User: The target is a STAS domain protein from Methanoregulaceae: MSTILQVVEERRGVVPVLFLKGRMDATTSPEAEAHINRLIDAGEHQLVVDLSGLEYISSAGLRVLLAGLKRLKQCGGTMKLSALGPEIRKVFDIAGFNRLFAIHGSLDEALGAGPAT

The starting nanobody, numbered sequentially along its chain, is: EVQLVESGGGVVQPGGSLRLSCAASGFTLSKYNMEWVRQAPGKGPEWVSSIIAIDDYILYADSVKGRFTISRDNSKNTLYLQMNSLRPEDTALYYCARGGNLENLGSGQPLTYSSQGTLVTVSS

Predicted starting complex, target first:
């Protein structure tokens, strides 16, 4: 059956990862917002949002991501984005989000996979 | 017809101030990401500041943070750059650029339109 947006939460070490799959529009964005806000309310200061499964994002979806980024910056944390597909990348280019977010080509890059230091 | 016209450049001593204006016509400035970009003699373009349409979020290059302020006046459809504590390395041609807007988020390439620029010279 069709799922408009699926939000999957995993943990990689101490870092929560949200996978957004499907469509993030005015109807579905509140679910993603609730997950982001719950993590921040619980004291998470580092968040990775993986967009490899995201097919569509509207301005409502972009506002959710921006609001989360603002909250995380207020507590000294970060929000990193990973694995943007070509269509989502076009939307981010138009919206100017490339200057706002740390965007990585893969989840491993966003998590900083490499020698410990 | 889309047009951007800058003004406010000139010669100023180090430590001085200038206010650049970018008057827009043919589009509603508040619907678009807007940027200031500068190009010093013999160098490539350097991004200075942006105002992001989705939430009027403001960004600055590290080299100007704390000294420059981007703003806009929607009633005059005009973008501004207030430049304080100017240094000789701020000498450049300054121009404003129109980025994308929210109404085109799913419709292809971002629209970009830059202006001719206004010269700022900071020297003793």
């Amino acid at each position: 059956m069709s799922t408009i947006l699926q939000v999957v939460e995993e943990r990689r070490g101490v870092v929560p990862v949200l996978f957004l799959k499907g469509r993030m529009d005015a109807t579905t964005s509140p679910e993603a917002e609730a997950h982001i806000n719950r993590l921040i309310d619980a004291g998470e200061h580092q968040l990775v949002v993986d967009l490899s499964g995201l097919e569509y994002i509207s301005s409502a979806g972009l506002r959710v991501l921006l609001a989360g980024l603002k909250r995380l910056k207020q507590c000294g944390g970060t929000m990193k984005l990973s694995a943007l597909g070509p269509e989502i990348r076009k939307v981010f280019d138009i919206a100017g989000f490339n200057r706002l977010f740390a965007i990585h080509g893969s989840l491993d890059e966003a998590l900083g996979a490499g020698p410990a230091t | 017809e889309v047009q951007l016209v800058e003004s406010g450049g000139g010669v100023v001593q180090p430590g001085g101030s200038l206010r650049l204006s970018c008057a827009a016509s043919g589009f509603t400035l508040s619907k678009y990401n807007m940027e200031w970009v500068r190009q010093a003699p013999g160098k490539g373009p350097e991004w200075v500041s942006s105002i992001i349409a989705i939430d009027d979020y403001i960004l600055y290059a590290d080299s100007v943070k704390g000294r420059f302020t981007i703003s806009r006046d929607n009633s005059k459809n005009t973008l501004y750059l207030q430049m304080n504590s100017l240094r000789p390395e701020d000498t450049a041609l300054y121009y404003c650029a129109r980025g994308g807007n929210l109404e085109n988020l799913g419709s292809g390439q971002p629209l970009t339109y830059s202006s001719q620029g206004t010269l700022v010279t900071v020297s003793s």

All structures and binding outcomes here are computer predictions, not measurements.

In the first round, does changing binder glycine 106 to histidine make it stick better?

Expert: Yes, it improves predicted binding. Gly106 has no steady contact, whereas His106 lies against target Tyr56 and Val91 and hydrogen-bonds to Tyr56 and the Ile57 backbone. A ring that can also hydrogen-bond seems to suit this target loop. Elsewhere, binder Pro110 gains contact with target Asp93, and binder Ile54 loses a backbone hydrogen bond to target Arg63. This becomes the parent sequence, on which further edits build.

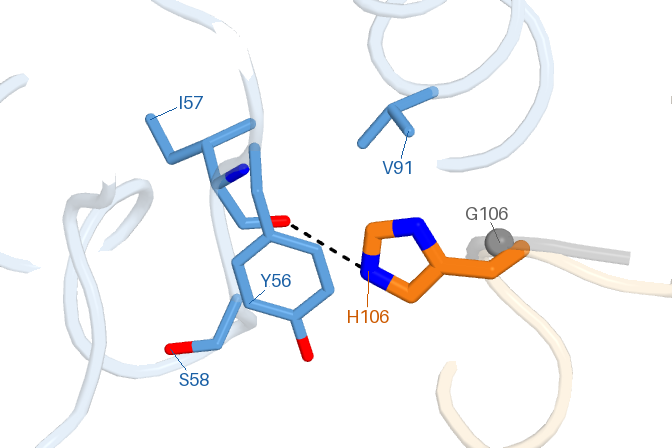
Glycine 106 to histidine, with the old residue gray, the new one orange, and target Tyr56, Ile57, Ser58 and Val91 blue. The close-ups each come from a single predicted structure, whose polar contacts are dashed; the discussion ignores those that don't recur across predictions.

User: What is the expected effect of isoleucine 52 to leucine?

Expert: It is expected to enhance binding. Leu52 keeps the contact with target Gly96 and also reaches Phe97 in the same loop. Moving the branch along the side chain probably gives a better hydrophobic fit. The edit joins the parent sequence.

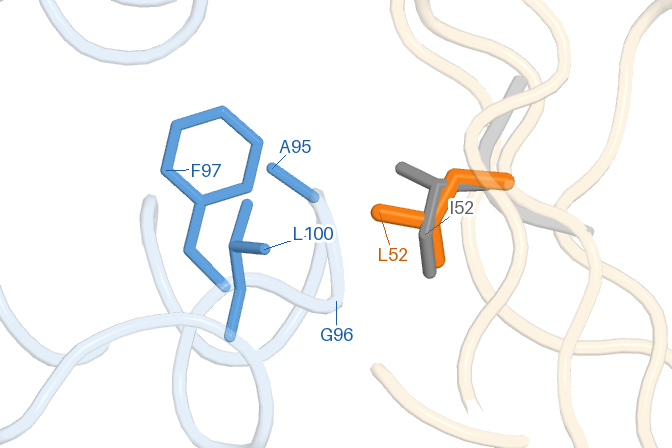
Isoleucine 52 to leucine, with target Ala95, Gly96, Phe97 and Leu100.

User: Together, do asparagine 33 to valine, leucine 59 to glutamate, leucine 102 to glutamate and proline 110 to valine favor binding or disfavor it?

Expert: Neither, the predictions suggest, so the parent sequence stays. Binder Val33 trades hydrogen bonds to the target backbone for packing against Ala95 and Gly96. Binder Glu59 gives up target Arg99 and Leu100 for a salt bridge with Lys73. Binder Glu102 pairs with target Arg63, which leucine only grazes, and binder Val110 loses target Asp93. Gains and losses may cancel.

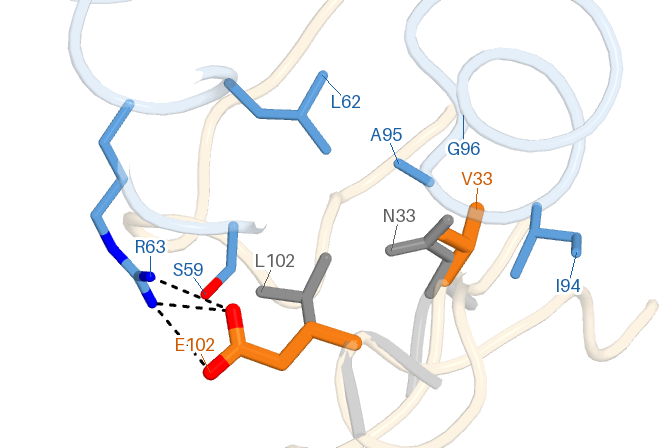
Asparagine 33 to valine and leucine 102 to glutamate, with target Ser59, Arg63, Ala95 and Gly96.

User: True or false: relative to the parent sequence, histidine 106 to isoleucine would favor binding.

Expert: False; it is predicted to disfavor binding strongly and is dropped. Ile106 only brushes target Ile94, losing Tyr56, Val91 and the hydrogen bond to the Ile57 backbone. Binder Pro110 also slips off target Ile94. Hydrophobic bulk apparently cannot replace the polar ring.

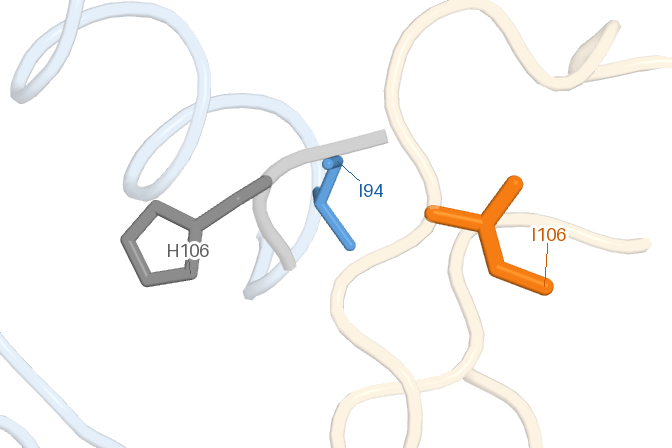
Histidine 106 to isoleucine near target Ile94, with the old binder overlaid on the new pose.

User: What would you expect from proline 110 to threonine?

Expert: Expect roughly unchanged binding. Pro110 rests against target Asp93 and Ile94, while threonine hardly reaches them, so that packing probably contributes little. The parent sequence keeps proline.

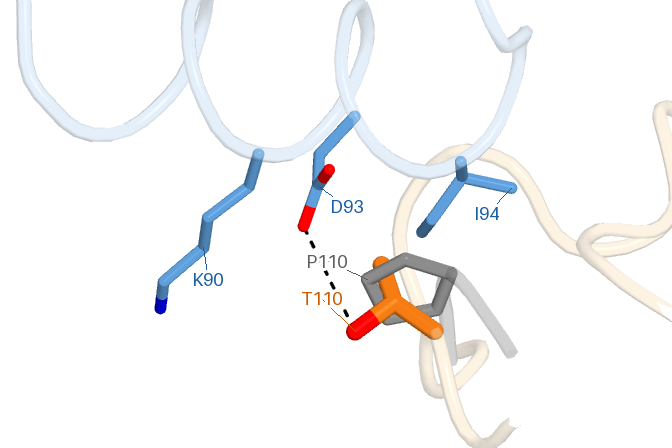
Proline 110 to threonine, with target Lys90, Asp93 and Ile94.

User: Does the binder stick better with lysine 31 to aspartate, aspartate 55 to glutamate, leucine 105 to isoleucine and histidine 106 to serine?

Expert: No, predicted binding is worse, and the set is discarded. Binder Ser106 loses histidine's hold on the target loop. Binder Ile105 keeps target Val91 and Ile94 but loses Ser59, Leu62 and Ala95. Binder Glu55 pairs with target Lys70 but no longer Arg63, and binder position 31 has no steady contact either way. The losses at 105 and 106 are plausible causes, though neither is isolated.

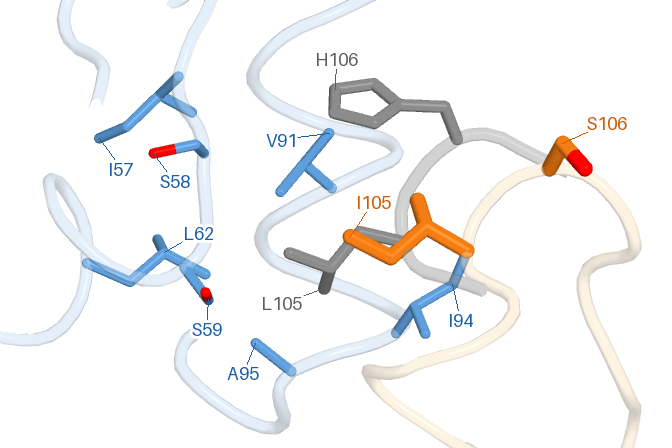
Leucine 105 to isoleucine and histidine 106 to serine, with target Ile57, Ser59, Leu62, Val91 and Ile94.

User: What is the expected effect of lysine 31 to aspartate, isoleucine 54 to leucine, aspartate 55 to glycine and histidine 106 to aspartate?

Expert: They are expected to diminish binding greatly. Binder Gly55 forfeits the salt bridges to target Arg63 and Lys70, binder Leu54 loses target Arg63 and Leu66, and binder Asp106 lets go of the target loop. Binder Leu105 also loses much of its packing, although binder Leu102 gains some. The damage may be shared among several edits, and none is kept.

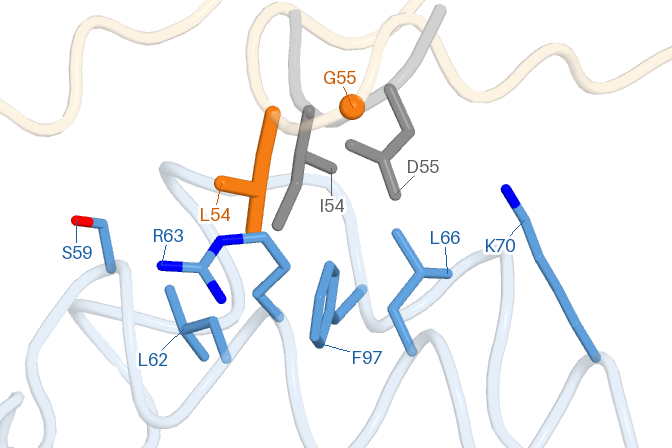
Isoleucine 54 to leucine and aspartate 55 to glycine, with target Leu62, Arg63, Leu66, Lys70 and Phe97.

User: Do aspartate 55 to glutamate, asparagine 101 to serine, glutamine 109 to lysine and leucine 111 to proline favor binding or disfavor it?

Expert: They favor it in the predictions, and all four enter the parent sequence. Where binder Gln109 only grazes target Ile94, lysine forms a salt bridge with target Asp93. Binder Glu55 keeps target Arg63 and Leu66 but loses Lys70. Binder positions 101 and 111 still make little or no contact. The new charge pair is a plausible reason, but this round cannot single it out.

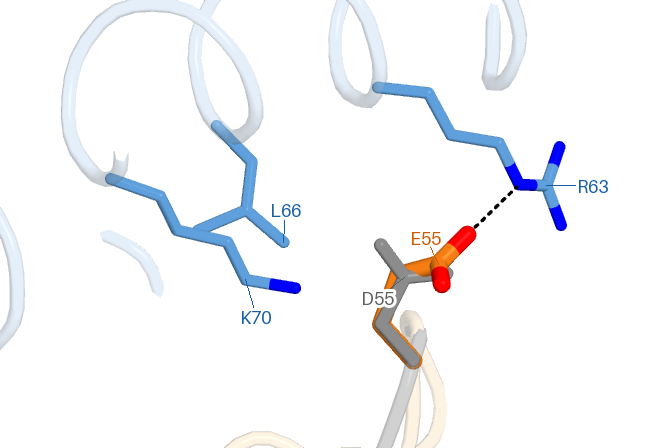
Aspartate 55 to glutamate, with target Arg63, Leu66 and Lys70.

User: True or false: isoleucine 54 to leucine, glutamate 55 to glycine, isoleucine 58 to lysine and histidine 106 to aspartate would favor binding.

Expert: False; modelled binding is far weaker, so the parent sequence stands. Binder Leu54 keeps the same partners, and Lys58 has no steady ones. However, binder Gly55 loses the bridge to target Arg63, binder Asp106 loses target Tyr56 and Ile57, and binder Leu105 comes off target Leu62 and Ala95. Those losses probably add up.

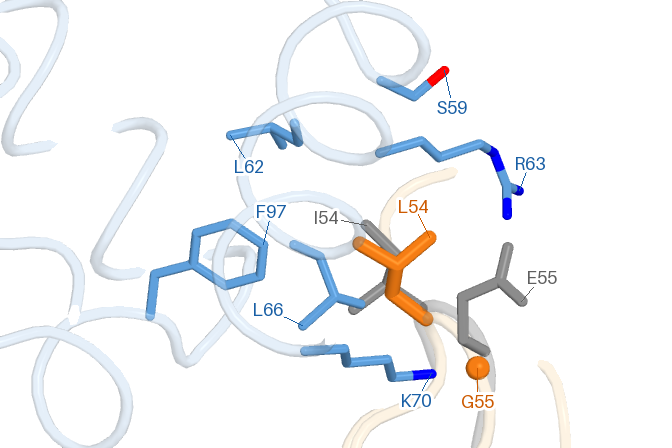
Isoleucine 54 to leucine and glutamate 55 to glycine, with target Leu62, Arg63, Leu66, Lys70 and Phe97.

User: What would you expect from histidine 106 to methionine?

Expert: Expect weaker binding, likely. Methionine still lies against target Tyr56, but the hydrogen bonds to Tyr56 and the Ile57 backbone disappear. This suggests that packing supplies only part of histidine's benefit. His106 stays.

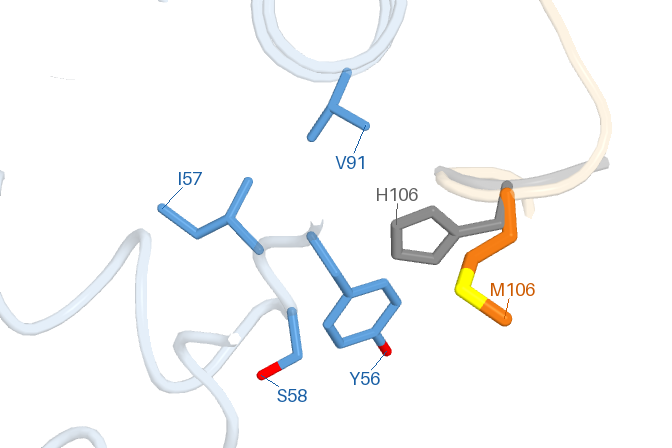
Histidine 106 to methionine, with target Tyr56, Ile57, Ser58 and Val91.

User: Does lysine 31 to arginine make the binder stick better?

Expert: No, predicted binding stays roughly where it is. Neither side chain holds a steady contact with the target, and the charge is the same. The edit is not kept.

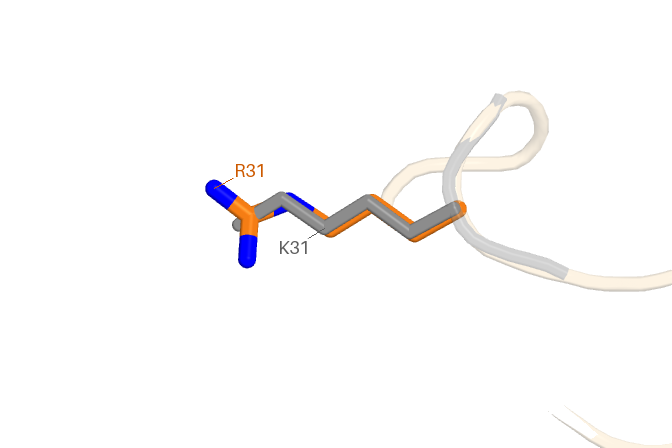
Lysine 31 to arginine, with no target residue close enough to draw.

User: What is the expected effect of lysine 109 to arginine?

Expert: It is expected to have essentially no effect. Arginine preserves the salt bridge with target Asp93 and adds contact with Ile94, without evident benefit. Either positive side chain seems to serve, and the parent sequence retains lysine.

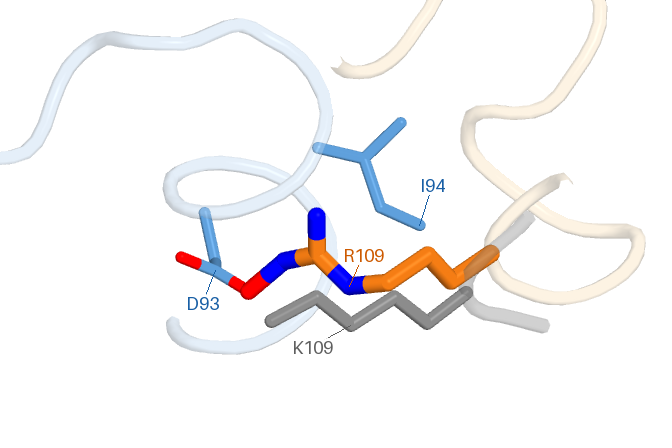
Lysine 109 to arginine, with target Asp93 and Ile94.

User: Does serine 50 to tryptophan favor binding or disfavor it?

Expert: It disfavors predicted binding, so serine stays. Ser50 has no steady contact, whereas tryptophan leans on target Arg99, and binder Glu35 gains a salt bridge to that arginine. These added contacts do not explain the decline.

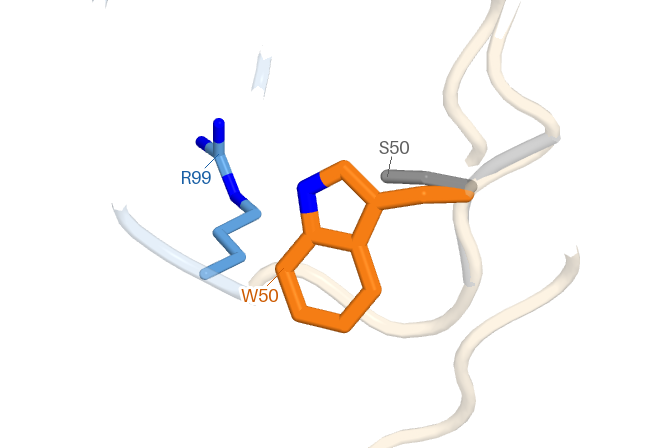
Serine 50 to tryptophan, with target Arg99.

User: True or false: leucine 52 to isoleucine, glutamate 55 to aspartate, histidine 106 to asparagine and proline 111 to leucine would favor binding.

Expert: False; they are predicted to disfavor it heavily and are dropped. Binder Ile52 loses target Phe97, and binder Asp55 switches from target Arg63 to Lys70. Binder Asn106, though polar, does not reproduce histidine's hydrogen bonds. Binder Lys109 also parts from target Asp93, while binder Glu35 gains a bridge to target Arg99. No single edit can be blamed.

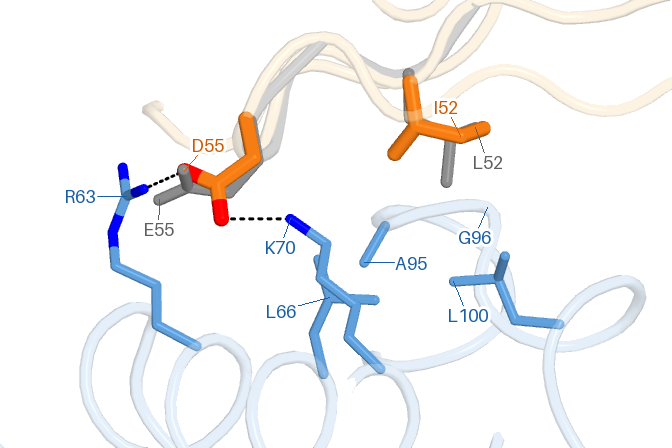
Glutamate 55 to aspartate and leucine 52 to isoleucine, with target Arg63, Leu66, Lys70 and Gly96.

User: What would you expect from binder leucine 59 to arginine?

Expert: Expect weaker binding, probably. Leucine sits against target Arg99 and Leu100. Arginine keeps Leu100 and hydrogen-bonds to the Arg99 backbone, but brings its positive charge near target Lys73. Repulsion may outweigh the new bond, which fits glutamate being tolerated here in an earlier combination. Leucine stays.

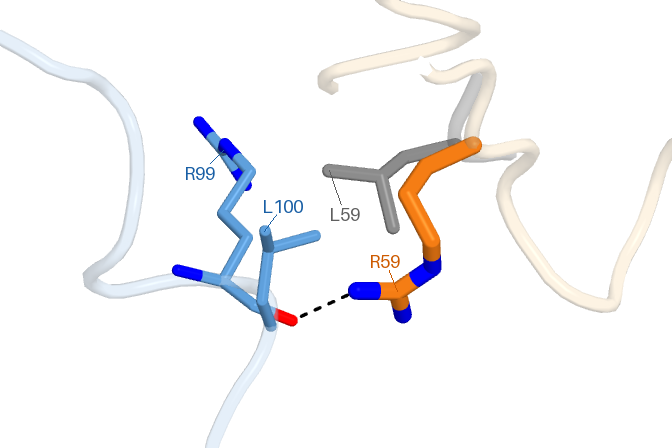
Leucine 59 to arginine, with target Arg99 and Leu100.

User: Does glutamate 55 to glycine, on its own, make the binder stick better?

Expert: No, it makes computed binding worse. The salt bridge with target Arg63 vanishes, and contact with Leu66 becomes marginal. An acidic side chain appears useful against this positively charged helix, so the parent sequence keeps Glu55.

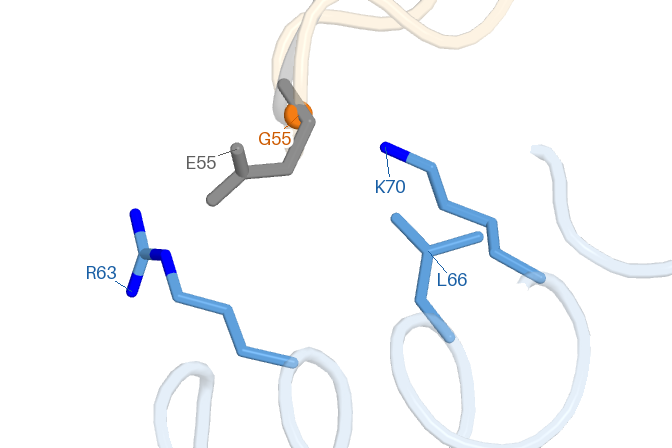
Glutamate 55 to glycine, with target Arg63, Leu66 and Lys70.

User: What is the expected effect of isoleucine 54 to leucine, leucine 102 to tyrosine, asparagine 104 to tyrosine and histidine 106 to leucine?

Expert: They are expected to diminish binding sharply, and none is kept. Binder Tyr102 gains packing along the target helix and a hydrogen bond to its Arg63. Binder Leu54 keeps its partners, and Tyr104 has no steady ones. Binder Leu106 meets target Tyr56 and Ser58 without histidine's hydrogen bonds, and binder Leu105 loses target Ser59. Given the single edits at 106, losing histidine is a likely contributor.

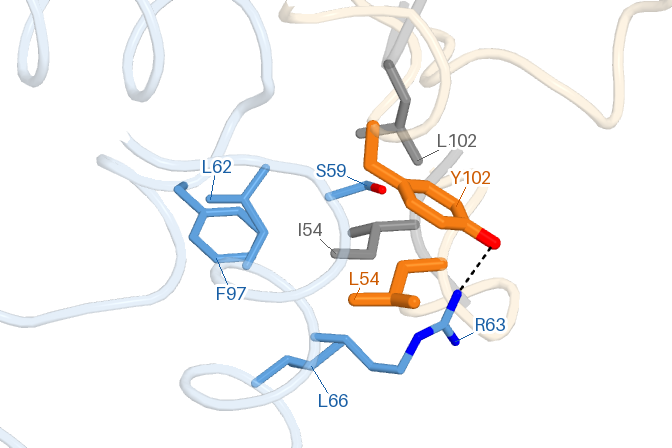
Isoleucine 54 to leucine and leucine 102 to tyrosine, with target Ser59, Leu62, Arg63, Leu66 and Phe97.

User: Does histidine 106 to proline favor binding or disfavor it?

Expert: It strongly disfavors predicted binding and is dropped. Proline loses target Tyr56 and Ile57 and merely skims Glu87, while binder Leu105 loses target Leu62 and Ala95. Besides removing the hydrogen bonds, its rigid backbone may reshape the binder loop.

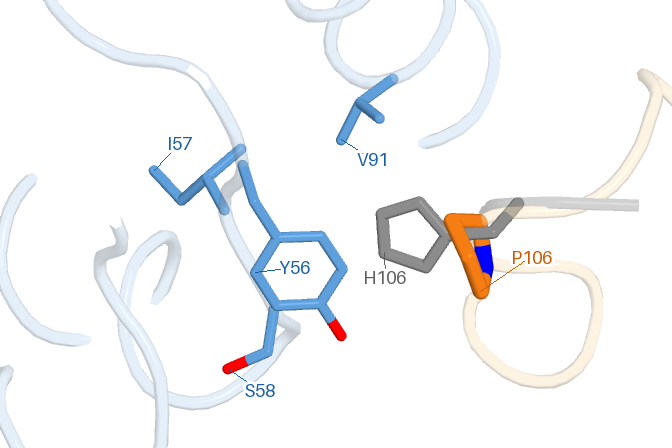
Histidine 106 to proline, with target Tyr56, Ile57, Ser58 and Val91.

User: Which design is best overall, and what does this target want from a binder?

Expert: The best is the parent sequence from round eight: EVQLVESGGGVVQPGGSLRLSCAASGFTLSKYNMEWVRQAPGKGPEWVSSILAIEDYILYADSVKGRFTISRDNSKNTLYLQMNSLRPEDTALYYCARGGSLENLHSGKPPTYSSQGTLVTVSS

It carries Leu52, Glu55, Ser101, His106, Lys109 and Pro111. Its predicted binding is far better than the starting design's, and its interface is modelled with confidence.

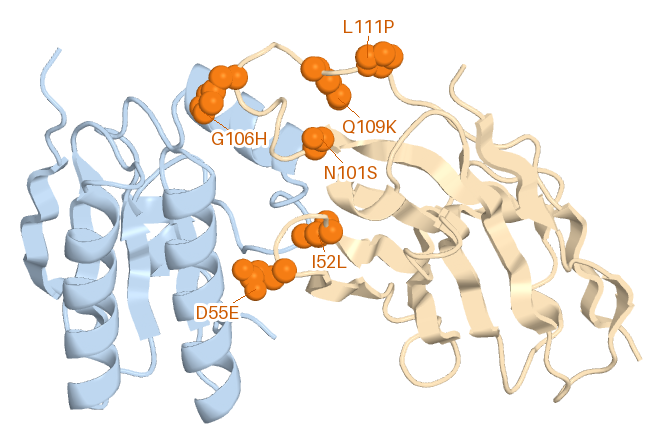
The final complex, with the target pale blue, the binder pale orange and side chains that differ from the start as orange spheres.

Most clearly, the predictions favor histidine at binder position 106, where it packs against target Tyr56 and hydrogen-bonds to Tyr56 and the Ile57 backbone. Every design that replaces it fares worse.

They also favor a hydrophobic center, with binder Leu52 against target Gly96 and Phe97. Around it, binder Ile54 and Leu105 cover a surface including target Leu62, Leu66, Val91 and Ile94. Binder Trp47, Tyr57 and Leu59 cover the region of target Arg99 and Leu100, and binder Asn33 hydrogen-bonds to the target backbone, though most of these positions are never edited alone.

Charges do best when complementary: an acid at binder 55 facing target Arg63, and probably lysine or arginine at binder 109 facing target Asp93. In the binder, the predictions argue against glycine at 55, arginine at 59 and tryptophan at 50. They favor keeping the loop hydrogen bonds, hydrophobic fit and matched charges over simply adding contacts.